# Design review: a minibinder against Cas2

The target was the CRISPR-associated endoribonuclease Cas2 from an Acholeplasmataceae bacterium.

Target sequence: MYIIVSYDVNACRCNKVNKILKKYLFNIHNSVFEGELTNKQYLNLKNELYKTIHFDEDRVIFYLMLSNKYIRKEYMGEKVEINCLY

Starting binder sequence: SKKRKEFLKLAKHLLKKQERHVQKILDENEDADESKLEEVAKIIIEVMKFFKEIIVDLRRAYLRQ

In silico complex, binder last:
């Protein structure tokens, strides 16, 4: 699958998150990474990030192209549902 | 400003990646008959939507700050 990852995490965790992402992906800009991963590699990446980020203040966005027909956007950490939250 | 220049640089990189994905789809379907061409066009549009969403999200992050 082709993947782009962006993150917005507390500065004290930026270096660790960056190191984790560099094991799997290429850094194309500050907090933006890209590359191709297998499903297993993606799950391993998520697990390492899950153990590292603070869900109440950190945010990671995954943009996934699983196939040319299946495009997904996934969040980790701070996420507000925008739908009918009034 | 520096953030605007960095956004444009990143957007240019993403557009190059979009082109590579579209070209791969075209290469993989160069023998497609007329009935498959509409499906190929739909797939190309989905790739374009993928990169558009990323560029839109990055615009909000880089230019809103």
């Amino acid at each position: 699958m082709y993947i782009i990852v962006s993150y917005d995490v507390n500065a004290c965790r930026c270096n660790k998150v960056n190191k984790i992402l560099k094991k799997y992906l290429f850094n194309i800009h500050n907090s933006v990474f890209e590359g191709e991963l297998t499903n297993k590699q993606y799950l391993n990446l998520k697990n390492e990030l899950y153990k590292t980020i603070h869900f109440d203040e950190d945010r990671v966005i995954f943009y996934l192209m699983l196939s040319n027909k299946y495009i997904r956007k996934e969040y980790m950490g701070e996420k507000v549902e925008i739908n009918c939250l009034y | 400003s520096k953030k605007r220049k960095e956004f444009l640089k990143l957007a240019k990189h993403l557009l190059k990646k979009q082109e590579r994905h579209v070209q791969k789809i075209l290469d993989e379907n160069e023998d497609a008959d007329e009935s498959k061409l509409e499906e190929v066009a739909k797939i190309i549009i989905e790739v374009m939507k993928f990169f558009k969403e990323i560029i839109v999200d990055l615009r909000r992050a880089y230019l809103r700050q």

All structures, and every judgment of how a mutation affected binding, were computed rather than measured.

## Round 1: Glu6Ala and Glu46Gln

Binder Glu6, in helix 1, rested against target His29, while Glu46, in helix 2, grazed target Ile71. Predicted engagement improved with the pair, and this variant became the parent, the best design so far and the basis for further mutations.

Ala6 only brushed target His29 and Asn30, and Gln46 lightly touched target Asn68, Lys69 and Ile71. These faint contacts did not explain the gain, and neither mutation could be credited alone.

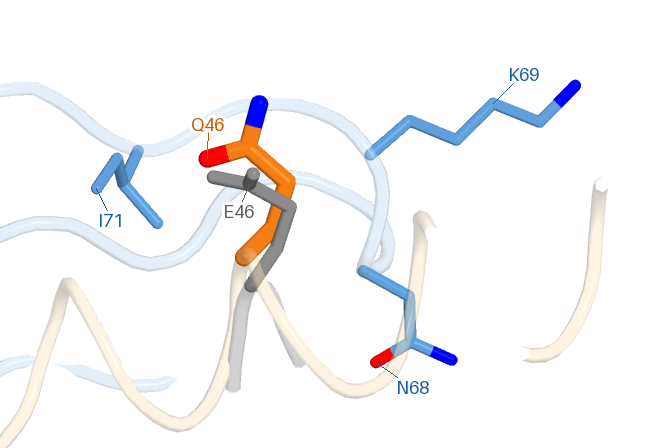
Glu46Gln, with the old side chain in gray, the new one in orange, and target Asn68, Lys69 and Ile71 in blue. Here and below, any dashes link polar atoms that lie close in one sampled model; the text goes by what most predictions agree on, which may be fewer bonds.

## Round 2: Glu39Gln

Glu39, in binder helix 2, formed a salt bridge with target Lys69. In the prediction, the variant looked neither better nor worse than the parent, which was retained. Gln39 made no lasting target contact, suggesting that the bridge was dispensable.

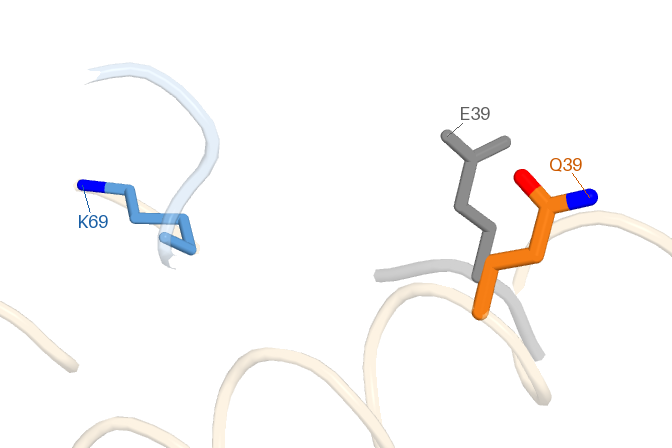
Glu39Gln beside target Lys69.

## Round 3: Ile43Gln

Binder Ile43, in helix 2, lay against target Asn68 and Lys69. The mutation left computed affinity near the parent's and was not adopted.

Gln43 kept both contacts and hydrogen-bonded to Asn68, while binder Lys17 gained packing against target Glu34. The new bond may only have repaid the cost of taking an amide out of water.

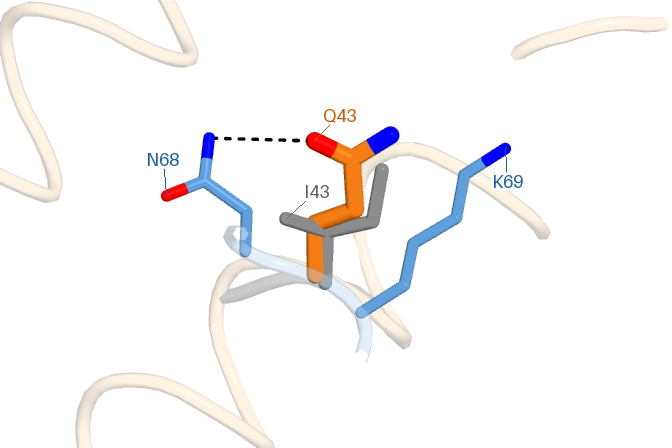
Ile43Gln with target Asn68 and Lys69.

## Round 4: Lys9Thr and Phe50Ser

Binder Lys9, in helix 1, skimmed target His29, whereas Phe50, in helix 2, nestled among target strand residues Tyr2, Tyr63, Leu64, Met65 and Ile71. The variant was predicted to bind far more weakly than the parent and was dropped.

It could not be placed reliably on the target. Replacing a large nonpolar ring with a small polar group was the likelier cause, although Lys9Thr may have contributed.

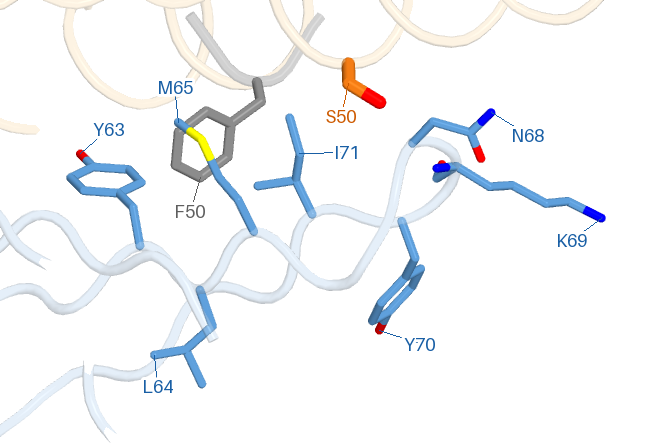
Phe50Ser with target residues including Tyr63, Leu64, Met65 and Ile71.

## Round 5: Glu39Ile and Phe50Leu

These mutations replaced the binder's charged partner for target Lys69 and its ring in the patch around target Met65. Modelled engagement fell far below that of the parent, which stayed.

The binding mode was uncertain. Since Glu39 had already proved replaceable, suspicion fell on leucine, which is hydrophobic but lacks phenylalanine's broad face. An effect of Ile39 could not be excluded.

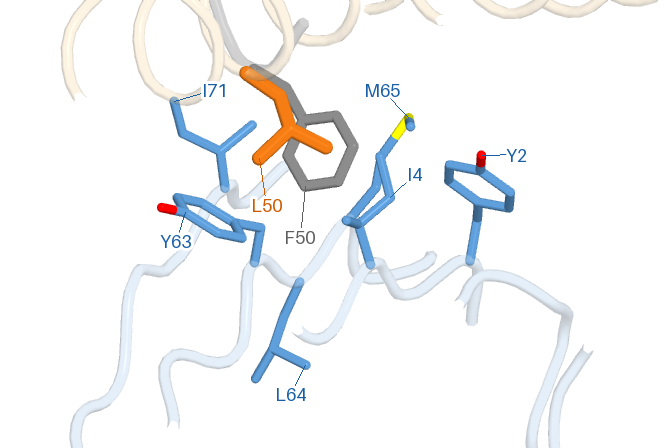
Phe50Leu among target Tyr2, Ile4, Tyr63, Leu64, Met65 and Ile71.

## Round 6: His21Asn and Glu39Asp

Binder His21, in helix 1, leaned on target Tyr2 and Met65, and binder Glu39 paired with target Lys69. As modelled, the variant looked like a much worse binder than the parent and was discarded.

Asn21 merely grazed target Met65 and Asn68, and Asp39 found no stable partner. Given round 2, losing the histidine's packing probably mattered more than losing the salt bridge, though the two mutations were not separated.

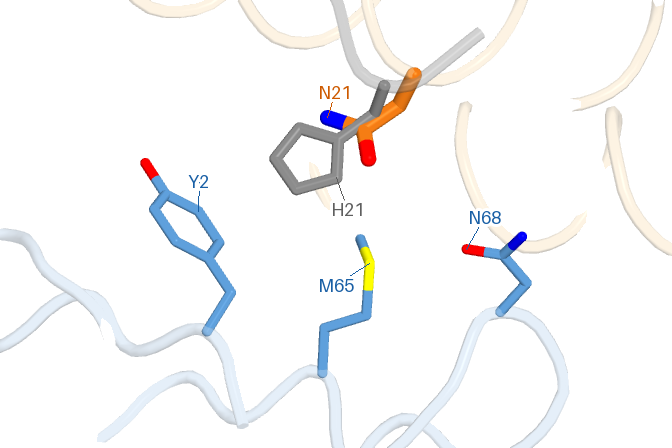
His21Asn near target Tyr2, Met65 and Asn68.

## Round 7: Val47Leu

Val47, in binder helix 2, sat against target Met65. With the parent as baseline, the mutation lowered predicted affinity and was rejected. Leu47 still met Met65, so the contacts offered no explanation; the larger side chain may have fitted less comfortably.

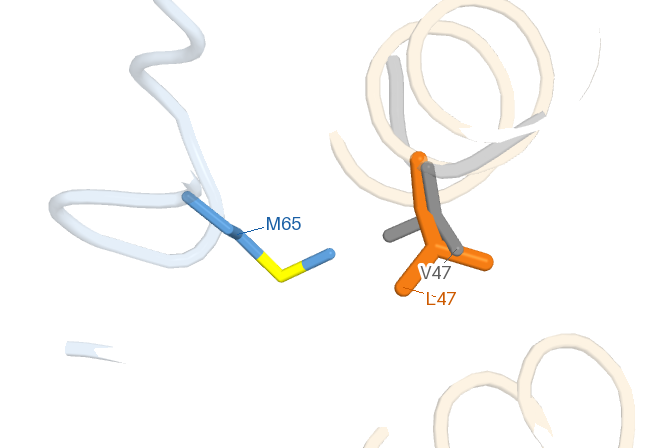
Val47Leu beside target Met65.

## Round 8: Phe51Arg and Arg60Met

In binder helix 2, Phe51 contacted target Tyr2 and Met65, while Arg60 had no consistent partner. The variant was computed to be a far weaker binder than the parent and was set aside.

No dependable bound arrangement emerged. Putting a charge against a largely nonpolar surface was a plausible cause, but Phe51Arg was not tested alone.

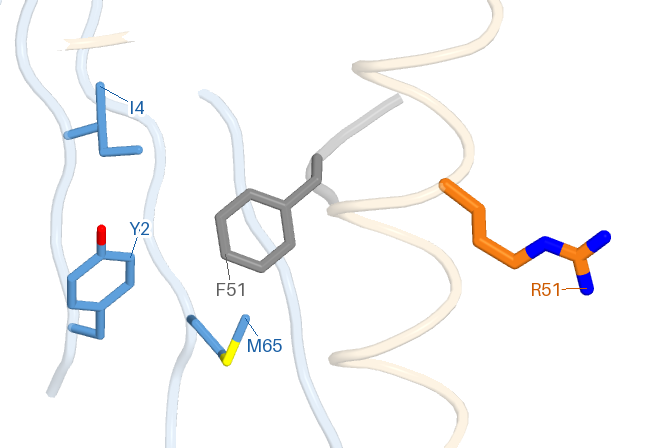
Phe51Arg, laid onto the parent's pose, with target Tyr2, Ile4 and Met65.

## Round 9: Leu58Glu

Binder Leu58, late in helix 2, made only glancing contact with target Val32. Predicted engagement dropped sharply, so the parent was kept.

The variant's position on the target was unresolved. Glutamate may have brought charge into a nonpolar environment or disturbed the binder's own packing. Light contact evidently did not make a position safe to change.

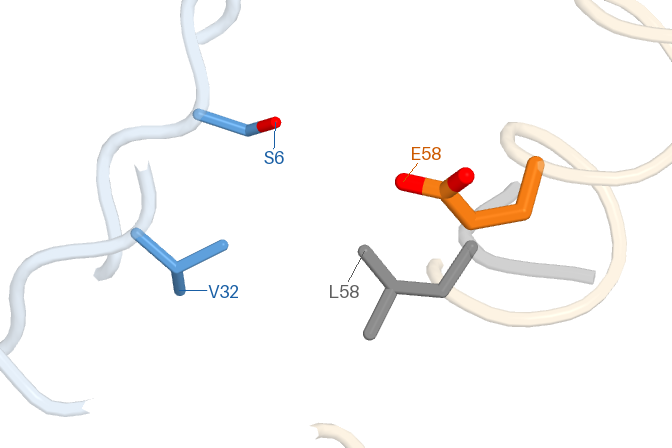
Leu58Glu near target Ser6 and Val32.

## Round 10: Lys17Arg

Lys17, in binder helix 1, made a salt bridge with target Glu34. In the prediction, the variant looked like a better binder than the parent and replaced it.

Arg17 preserved the bridge and also packed against Glu34. Its broad, flat guanidinium group probably offered more contact surface with the same charge.

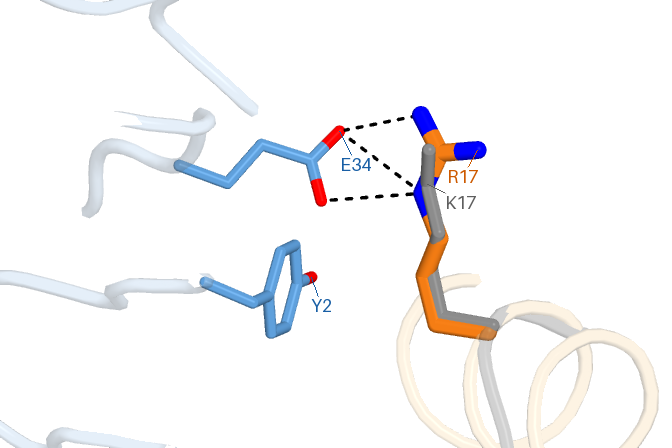
Lys17Arg with target Tyr2 and Glu34.

## Round 11: Leu10Lys

Binder Leu10, in helix 1, covered target Ile28, His29 and Val32. Against the parent, the mutation greatly lowered expected affinity and was not kept.

Lys10 retained His29 and Val32 but lost Ile28. Binder Tyr62 also lost its hydrogen bond and packing with target Asn30, although binder Val47 gained contact with target Asn68. A charged amine probably suited this largely hydrophobic site poorly.

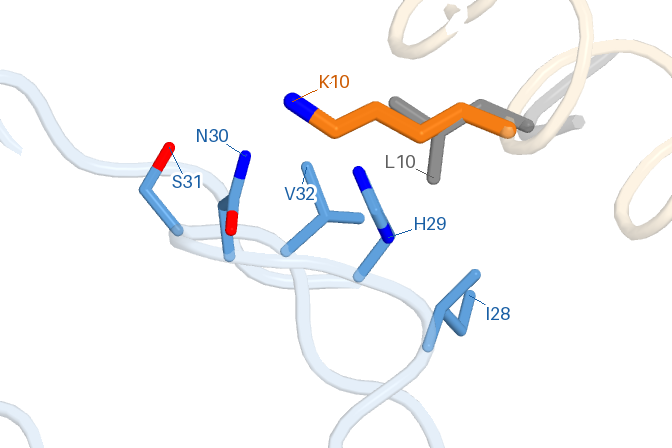
Leu10Lys with target Ile28, His29, Asn30, Ser31 and Val32.

## Round 12: Ala6Gln

Binder Ala6 scarcely reached target His29 and Asn30. The variant was predicted to bind more weakly than the parent, which remained in place.

Gln6 packed against His29 and hydrogen-bonded to it. However, binder Tyr62 lost its hold on target Asn30, and binder Arg60 lost a contact with target Ile82. A longer side chain here may have cost more elsewhere than it gained locally.

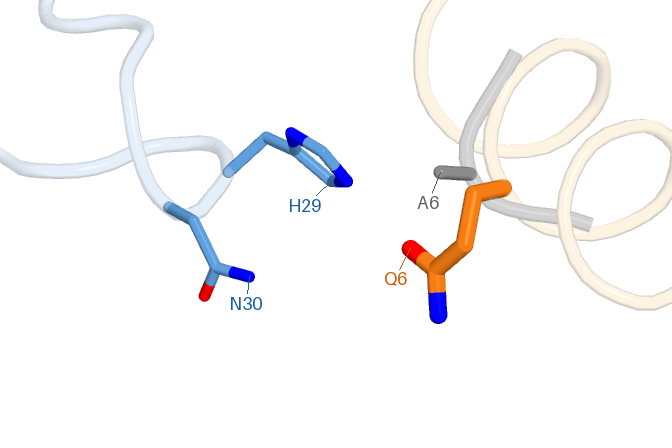
Ala6Gln beside target His29 and Asn30.

## Round 13: His13Tyr

His13, in binder helix 1, lay against target Ile28 and Glu34 and hydrogen-bonded to the latter. Computed engagement improved over the parent, and the mutation was carried forward.

Tyr13 made the same contacts. Binder Ile25 moved from target Asn68 to Lys69, binder Ile43 left Asn68, and the salt bridge from binder Glu39 disappeared. The larger ring may have fitted better while keeping a hydrogen-bond donor, though the contacts did not settle the reason.

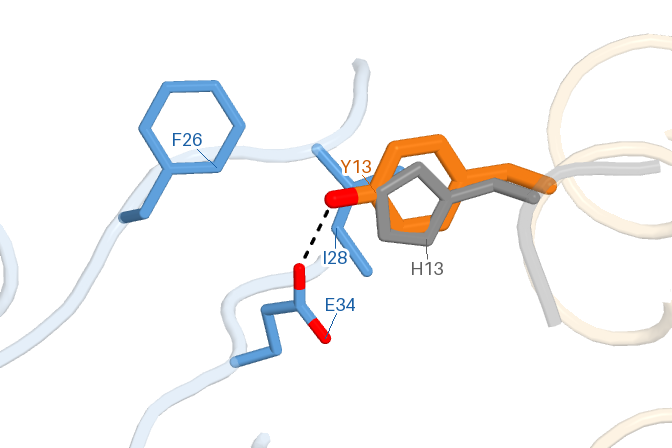
His13Tyr with target Phe26, Ile28 and Glu34.

## Round 14: Ile54Ala

Binder Ile54, in helix 2, pressed on target Ile4 and Tyr63. The modelled variant looked like a far poorer binder than the parent and was dropped.

Ala54 reached only Tyr63, probably leaving a cavity over Ile4. Among other shifts, binder Lys9 and Leu10 lost target His29, while binder Tyr13 gained target Phe26.

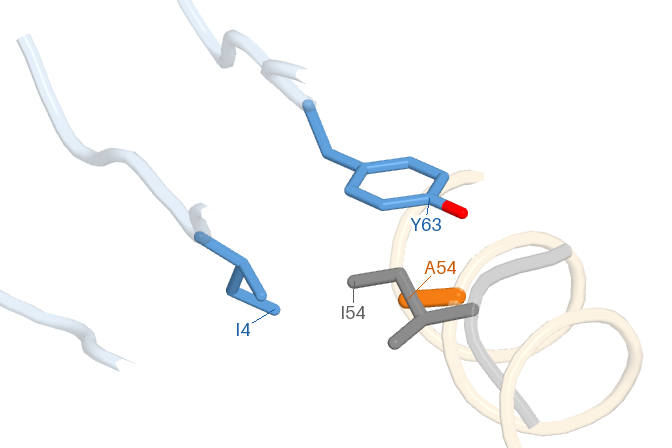
Ile54Ala beside target Ile4 and Tyr63.

## Round 15: Tyr13Arg

Binder Tyr13 contacted target Ile28 and hydrogen-bonded to target Glu34. The mutation took predicted affinity far below the parent's and was rejected.

The binder shifted, and its Ile25 left target Lys69. Arg13 lay against Ile28 and bonded to its backbone but, despite the complementary charge, lost Glu34. This position appeared to need an aromatic ring bearing a donor more than it needed a positive charge.

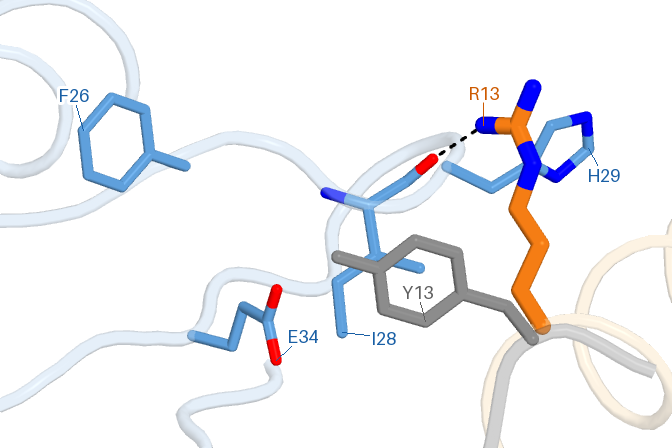
Tyr13Arg with target Phe26, Ile28, His29 and Glu34.

## Round 16: Ala6Ile and Leu10Val

Binder Ala6 brushed target His29 and Asn30, and binder Leu10 spanned target Ile28, His29 and Val32. The variant was expected to bind more weakly than the parent and was not adopted.

Ile6 packed against both of its neighbors, while the shorter Val10 lost His29. Other shifts included the return of the bridge between binder Glu39 and target Lys69. Either bulk at position 6 or reduced reach at position 10 could have been responsible.

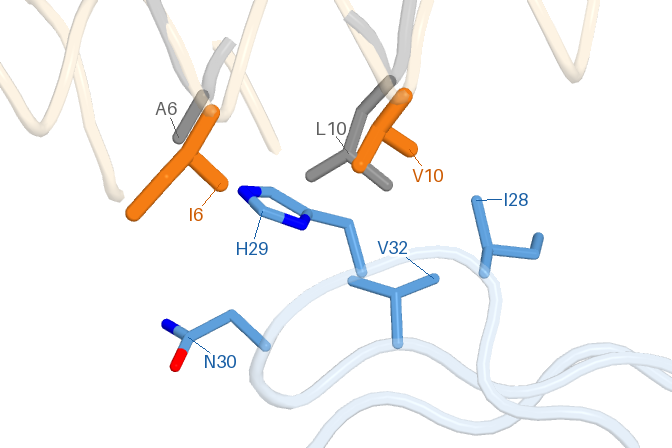
Leu10Val and Ala6Ile with target Ile28, His29, Asn30 and Val32.

## Round 17: Phe50Met and Asp57Met

Binder Phe50 occupied the patch around target Met65. Further along helix 2, Asp57 touched and hydrogen-bonded to target Tyr63 and formed a salt bridge with target Lys73. Predicted engagement was greatly reduced, and the parent stood.

No trustworthy complex was obtained. The flexible methionines supplied neither an aromatic face nor a carboxylate, and either loss might have explained the result.

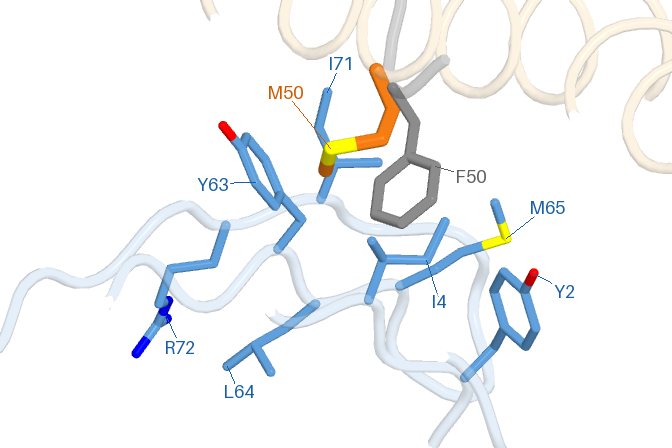
Phe50Met, laid onto the parent's pose, with target residues including Tyr2, Tyr63, Met65 and Ile71.

## Final design: Glu6Ala, His13Tyr, Lys17Arg and Glu46Gln

The best design came from round 13. It was predicted to bind far better than the starting design, with a confidently modelled interface.

Final binder sequence: SKKRKAFLKLAKYLLKRQERHVQKILDENEDADESKLEEVAKIIIQVMKFFKEIIVDLRRAYLRQ

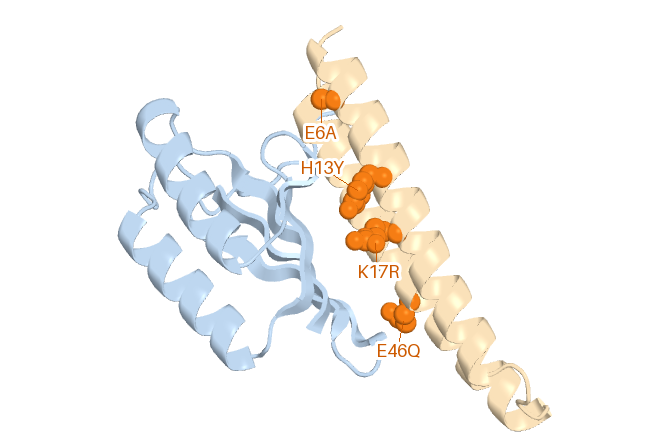
The final complex, with the target in pale blue, the binder in pale orange, and side chains that differ from the start as orange spheres.

## What this target wants

The predictions favored a hydrophobic face on binder helix 2 against the target's strands: compact Val47, aromatic Phe50 and Phe51, and bulky aliphatic Ile54 and Leu58. On helix 1, they favored Leu10 over target Ile28, His29 and Val32, Tyr13 and Arg17 at target Glu34, and probably His21 against target Tyr2 and Met65. Support for positions 21, 50 and 51 came only from paired mutations.

At the edges, binder Glu53 and Asp57 paired with target Lys73, and binder Tyr62 bonded to target Asn30, though none was tested alone. Polar contacts from binder positions 39 and 43 appeared to add little.

The predictions disfavored charge at binder positions 10, 58 and probably 51, arginine at 13, leucine at 47, alanine at 54, and every variant lacking Phe50. At position 6, they favored designs with a small alanine, even though larger residues touched the target more closely.